# A helical minibinder against the C-glycoside deglycosidase beta subunit

The target is the beta subunit of C-glycoside deglycosidase from Eubacterium cellulosolvens.

Target sequence: MEKQVIQSVGFRNIKNGNGEITGFQFKVKLPYYRGVFLSQIRPGTLFVDGQKIEKDQITWTINGEEYTNQEMRGDFKTHWATTKPAVLKVKMPGGLAQGYHDLKYGFCFTSSYMPPIIQDGLDPDKESMVYMPEFGHHVNERRLLIV

Starting design, a minibinder of 77 residues: SKVAERRKESLLDLRQDVKDLIKNSKKEPKEEVIIDAEEIIRTLQVIKKEVNPKLRRIAIMNIRILKKFLKRVKASQ

The predicted pose of the binder on its target:
């Protein structure tokens, strides 16, 4: 049974201290039986209403701390538990319009049992890797509402 | 129609979110529980106007559940 990666709660625009909308956020859960370290995460590409969002526009907030993809790749000590959603914050001046949006997002993660060349070459955007339980390749599509 | 089916899916997802939020509320920071509950209420207030009467009753019931839950959370410190 496929777990829901994209959460339906927490999808909203982000405002700065001046009340300006600087982007939006959504939440993802780790669809695994145990937690992972941040260095194991391989963030995928986000599509909103069919439009590609560049990976450097996205940060991950885990345990209340915000990380770039590069910072996560180098963090072998911070743990992401299966029970706590990560908040993905997307830099996008003006955010998303009120109403329904189609989100497509996924990521994968490594295992310590993978050979290093496989760990380094794991690609969350390759559909041929989908549903390989050993590697944890997860892509999810959801329609969510900005109120 | 496809629009109506999308609204129904959103409503049923939110119903499950209400259950999950309440079930897991002790595991989460109080502030985040309140923010999420208020977001679900606002979303349900929009969706209830867009669905048939049967589904509207589900939305109204879950709004009522969450408002009662919020009173308990805010009172508990």
């Amino acid at each position: 049974m496929e777990k829901q990666v994209i959460q339906s709660v927490g999808f909203r625009n982000i405002k700065n201290g001046n009340g300006e909308i600087t982007g939006f956020q959504f939440k993802v859960k780790l669809p695994y039986y145990r937690g992972v370290f941040l260095s194991q995460i391989r963030p995928g590409t986000l599509f909103v209403d069919g439009q590609k969002i560049e990976k450097d526009q996205i940060t991950w907030t885990i345990n209340g701390e915000e990380y770039t993809n590069q910072e996560m790749r180098g963090d072998f000590k911070t743990h992401w538990a299966t029970t706590k959603p990560a908040v993905l914050k997307v830099k996008m001046p003006g955010g998303l319009a009120q109403g329904y949006h189609d989100l497509k997002y996924g990521f994968c993660f490594t295992s310590s049992y993978m050979p290093p060349i496989i760990q380094d070459g794991l690609d969350p955007d390759k559909e041929s890797m989908v549903y390989m339980p050993e590697f944890g390749h997860h892509v999810n599509e959801r329609r969510l509402l900005i109120v | 129609s496809k629009v109506a089916e999308r609204r129904k899916e959103s409503l049923l997802d939110l119903r499950q979110d209400v259950k999950d939020l309440i079930k897991n509320s002790k595991k989460e920071p109080k502030e985040e529980v309140i923010i999420d509950a208020e977001e679900i209420i606002r979303t349900l207030q929009v969706i209830k106007k867009e669905v048939n009467p049967k589904l509207r009753r589900i939305a109204i019931m879950n709004i009522r559940i969450l408002k009662k839950f919020l009173k308990r959370v805010k009172a508990s410190q």

The site combines strands and loops. The target's strands supply the basic residues Arg12, Lys27, Arg142 and Arg143, along with Tyr100, Leu144 and Leu145. Its loops contribute Gln4, the stretch from Ser8 to Phe11, and Val147. Two binder helices face this surface.

All structures and outcomes here reflect how a prediction model sees the interface, and none is a laboratory measurement. Each variant is built on, and compared with, the best design so far, called the working design.

## Charged and polar side chains on both helices

T43Y, in the second helix, ranks far worse than the starting design. The binder's Thr43 rests against the target's Leu145, whereas with tyrosine the binder has no reliable predicted placement. A bulky, rigid ring may not fit here.

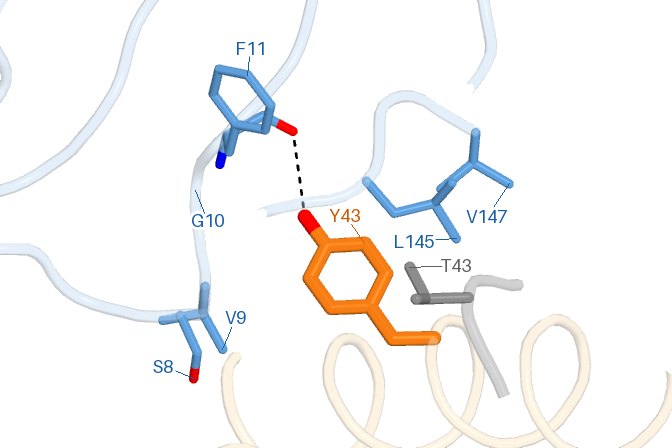
T43Y beside target Ser8 to Phe11, Leu145 and Val147, with the old side chain in gray, the new one in orange and target residues in blue. Here and below, any dashes link polar atoms that lie close in one sampled model; the text counts only contacts that most of the models share.

R6E, in the first helix, ranks far better and becomes the working design. The binder's Arg6 lies against the target's Arg143, bringing two positive charges together. Glu6 only grazes that arginine, so the gain probably comes from relieving repulsion more than from any new contact.

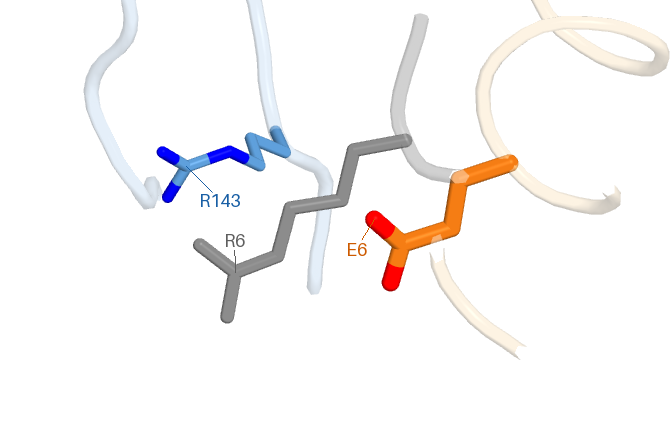
R6E beside the target's Arg143.

With D13K+D36S, the design ranks far worse. The binder's Asp13 forms a salt bridge with target Arg142, while its Asp36 pairs with target Arg12 and Lys27 and touches Val9. The variant cannot be placed with confidence. Removing two acids and adding a positive charge plausibly suits this basic surface poorly, though neither change can be blamed alone.

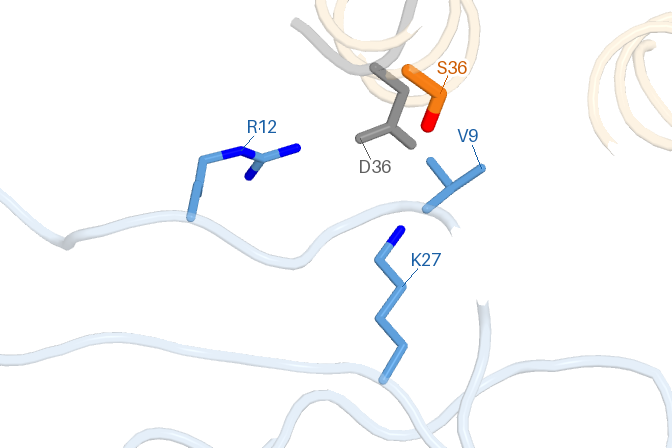
D36S with the target's Val9, Arg12 and Lys27.

T43K+E50Q ranks far better, and both changes are carried forward. Where Thr43 only brushes the target's Leu145 and Val147, Lys43 lies against both and hydrogen-bonds to the backbone of Phe11 and Leu145. Lysine offers a slender, flexible hydrocarbon chain ending in a donor suited to backbone carbonyls.

Further along the second helix, Gln50 keeps the packing and hydrogen bond that Glu50 makes with target Tyr100. The binder's Glu6 also gains a salt bridge to target Arg143, while its Arg7 loses a hydrogen bond to Tyr100. The contacts point toward Lys43, but the paired changes leave its share uncertain.

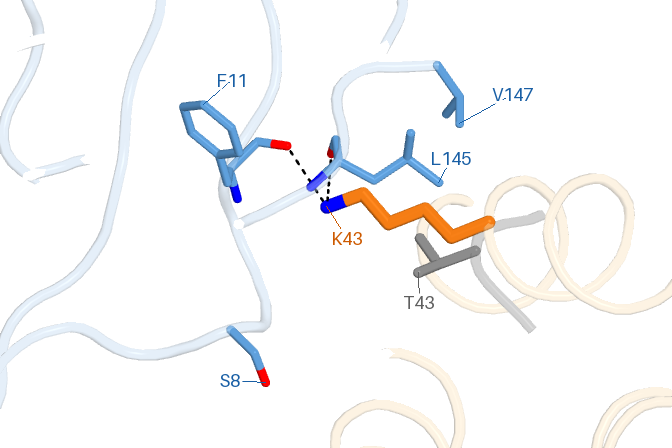
T43K with the target's Ser8, Phe11, Leu145 and Val147.

K43F ranks far worse. Phenylalanine's side chain cannot reproduce lysine's hydrogen bonds to the target backbone, and the prediction settles on no dependable arrangement. Together with the tyrosine result, this suggests that binder position 43 accommodates aromatic rings poorly.

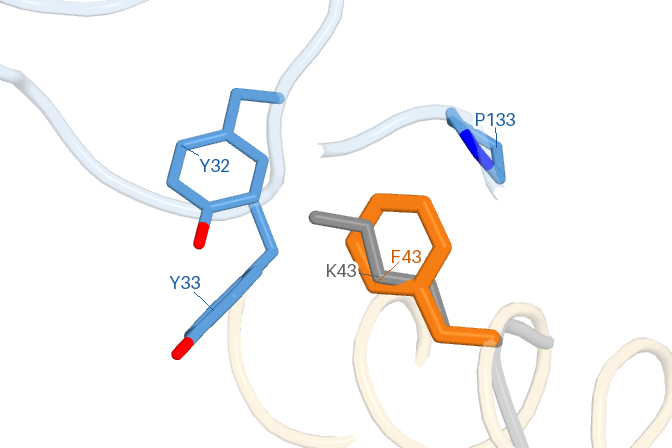
K43F, with the old binder laid onto the new pose and the target's Tyr32, Tyr33 and Pro133 drawn.

The pair L12N+D36E ranks worse. Glu36 retains the salt bridges to target Arg12 and Lys27 but leaves Val9. The binder's Glu39 loses its hold on target Gly10, and Glu6 its salt bridge, although a few contacts form elsewhere. Binder residue 12 has no consistent target contact in either form. Asparagine, a poorer helix former than leucine, might unsettle the first helix, but this variant cannot separate the two changes.

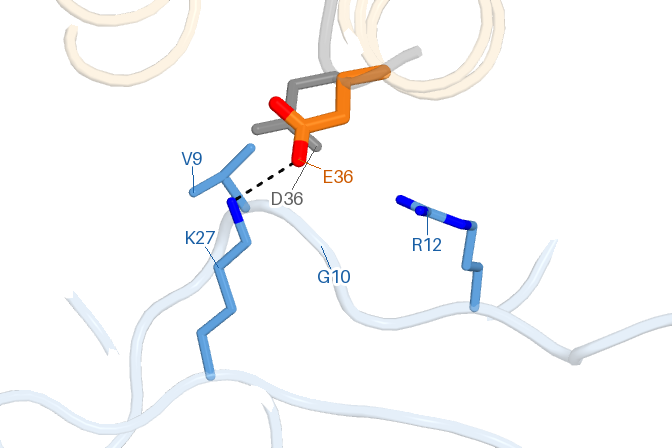
D36E with the target's Val9, Gly10, Arg12 and Lys27.

## The surface around the target's Tyr100

S10W, in the first helix, ranks worse. The binder's small Ser10 scarcely reaches target Tyr100 and Arg143. Trp10 presses against both and hydrogen-bonds to the Arg143 backbone. Meanwhile, the binder's Glu6 loses its salt bridge, and Lys43 trades its bond to the backbone of target Leu145 for one to Ser8. These shifts do not clearly explain the decline, but added contact is evidently no guarantee of improvement.

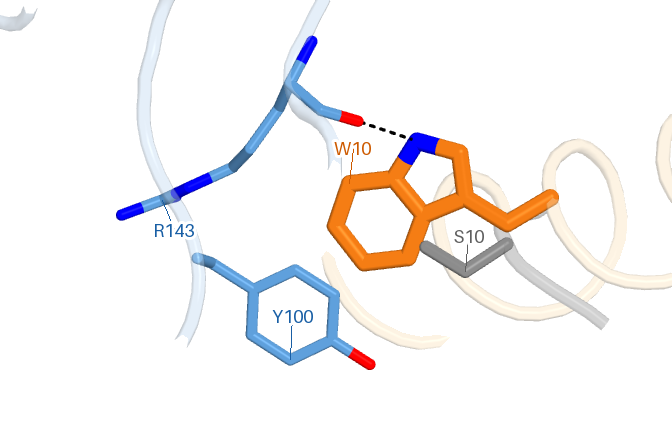
S10W with the target's Tyr100 and Arg143.

S10Y ranks better and joins the working design. Tyr10 reaches a different set of target residues from tryptophan, nestling against Ser8, Tyr100, Leu144 and Leu145 and hydrogen-bonding to the Leu145 backbone. The binder's Leu14 now touches target Ser8, and its Asp17 bonds to the backbone of target Val9. This combination of nonpolar packing and polar anchoring appears to outweigh the loss of the Glu6 salt bridge.

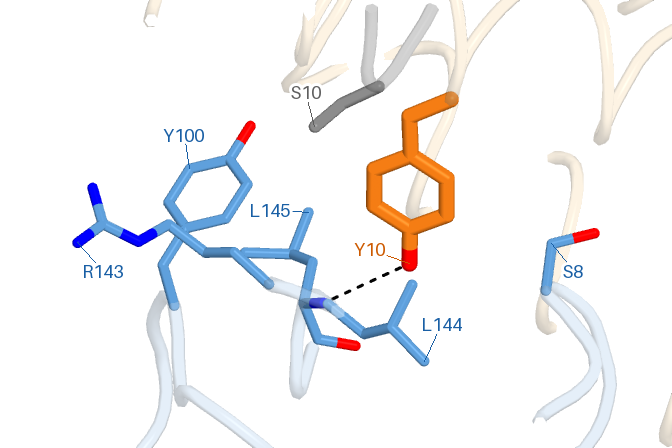
S10Y with the target's Ser8, Tyr100, Arg143, Leu144 and Leu145.

Y10F, which removes only the hydroxyl group, ranks worse. Phe10 still meets target Tyr100, Leu144 and Leu145, but lacks the backbone hydrogen bond and the contact with Ser8. The recent gains of the binder's Leu14 and Asp17 also disappear, although the Glu6 salt bridge returns. For a ring of this shape, the hydroxyl seems to help seat the helix.

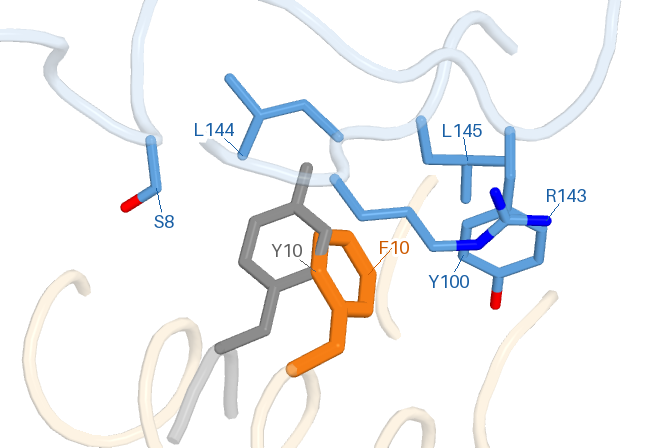
Y10F with the target's Ser8, Tyr100, Arg143, Leu144 and Leu145.

R7M leaves the ranking about the same and is not kept. The binder's Met7 preserves arginine's packing against target Tyr100, while giving up both a hydrogen bond to it and a positive charge near target Arg143. Those effects may cancel. New contacts from binder Asp13 and Gln16 to target Met1 bring no evident benefit.

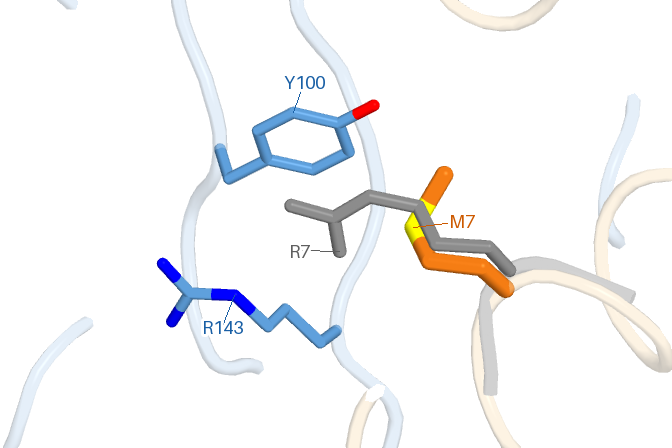
R7M with the target's Tyr100 and Arg143.

Q50S ranks roughly level with the working design, which retains Gln50. The shorter serine loses both the hydrogen bond and the packing with target Tyr100, while the binder's Glu6 regains its salt bridge and contacts around target Ser8 rearrange. The link from position 50 to Tyr100 therefore looks dispensable.

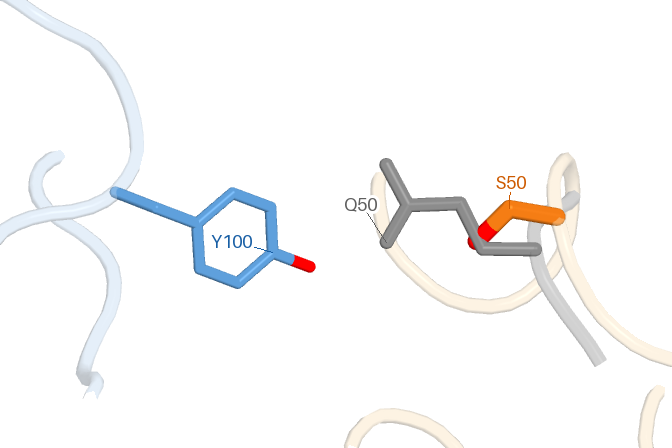
Q50S beside the target's Tyr100.

For Y10I+Q50E, the ranking is essentially unchanged, and neither change is kept. Ile10 touches only target Tyr100, and Glu50 engages that residue much as glutamine does. Salt bridges form from binder Glu6 to target Arg143 and from binder Glu9 to target Lys3, perhaps compensating for the lost tyrosine contacts. Tyrosine is thus not indispensable in this combination, though the contacts do not settle why this variant holds level when Phe10 does not.

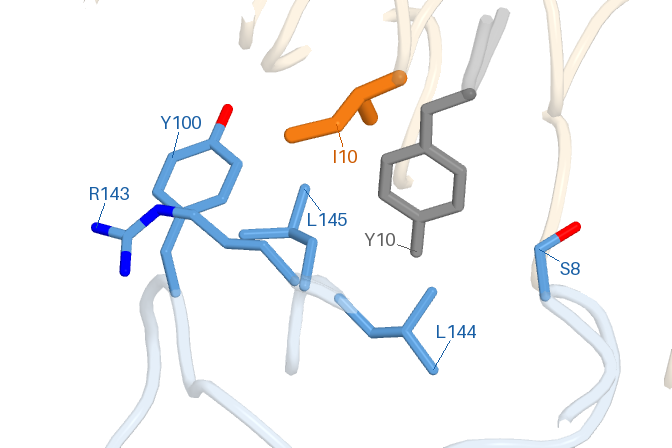
Y10I with the target's Ser8, Tyr100, Arg143, Leu144 and Leu145.

## The second helix's acids and the start of the first helix

E38K ranks about the same, so Glu38 stays. Neither side chain makes a lasting contact with the target, which probably explains why a charge reversal is tolerated at this binder position.

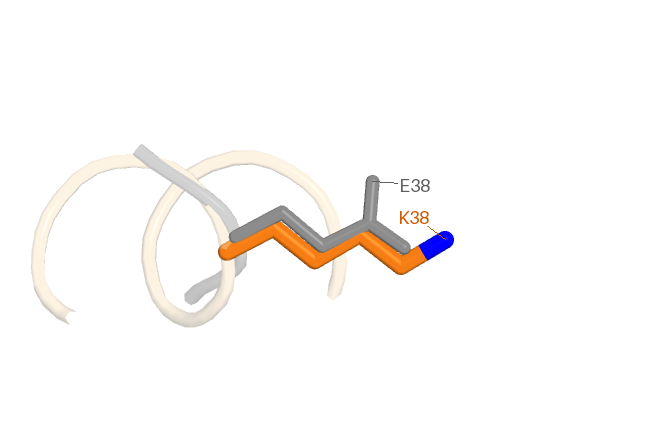
E38K, with no target residue close enough to be drawn.

D36E alone ranks on a par with the working design and is not adopted. The longer acid keeps target Val9 and Lys27 as partners, while the binder's Glu32 takes over its salt bridge to target Arg12. Either acid appears acceptable. This casts suspicion on L12N in the earlier pair, although that comparison precedes the arrival of Tyr10.

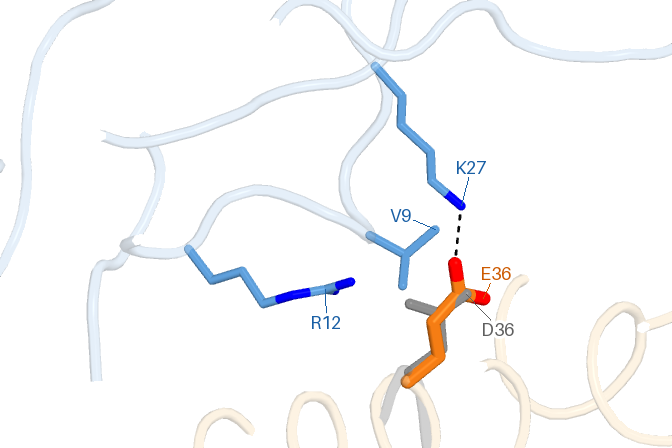
D36E with the target's Val9, Arg12 and Lys27.

R7A+E9L makes no appreciable difference to the ranking and is not carried forward. Ala7 gives up arginine's contacts with target Tyr100, and Leu9 gives up glutamate's hydrogen bond to target Gln4. Those contacts may be minor, or their loss may be offset by less repulsion near target Arg143, which again pairs with the binder's Glu6.

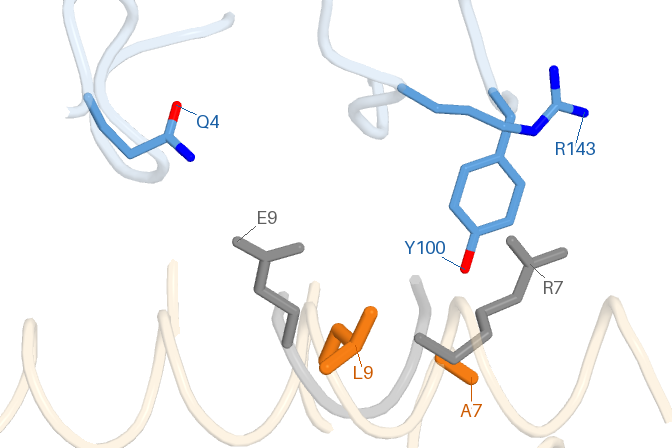
R7A+E9L with the target's Gln4, Tyr100 and Arg143.

## The interface as a whole

The best design overall carries R6E+S10Y+T43K+E50Q. It ranks far better than the start, and its interface is predicted with confidence.

Final sequence: SKVAEERKEYLLDLRQDVKDLIKNSKKEPKEEVIIDAEEIIRKLQVIKKQVNPKLRRIAIMNIRILKKFLKRVKASQ

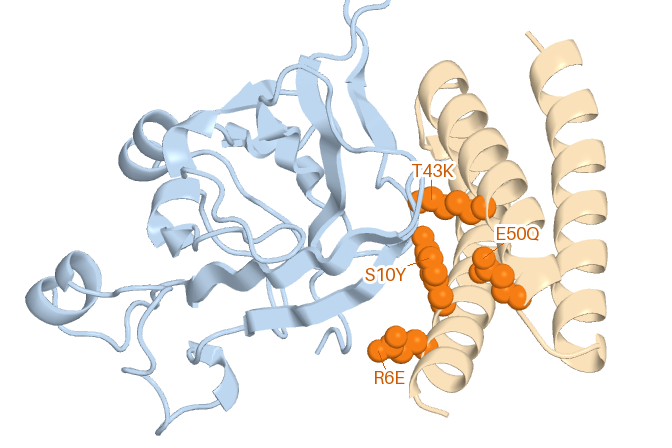
The final complex, with the target in pale blue, the binder in pale orange and side chains that differ from the start as orange spheres.

The predictions favor a binder that meets this basic site with acids: Asp13 facing target Arg142, Glu39 facing Arg12, and either aspartate or glutamate at position 36 facing Lys27. Glutamate is strongly preferred to arginine at binder position 6, even though its salt bridge comes and goes.

They also favor side chains that pack against the target while hydrogen-bonding to its backbone. The binder's Tyr10 does this at Leu145. Its Lys43, introduced together with Gln50, lies against target Leu145 and Val147 and in the final design bonds to Ser8 and Phe11. Around them, binder Asp17 bonds to target Ser8 and Val9, while binder Ile40 and Val46 provide nonpolar cover for Val9 and Leu145. Binder positions 7, 9, 38 and 50 tolerate the alternatives tried.

The modelled outcomes argue against aromatic rings at binder position 43, tryptophan or phenylalanine at 10, arginine at 6, the joint loss of the acids at 13 and 36 and, less certainly, asparagine at 12.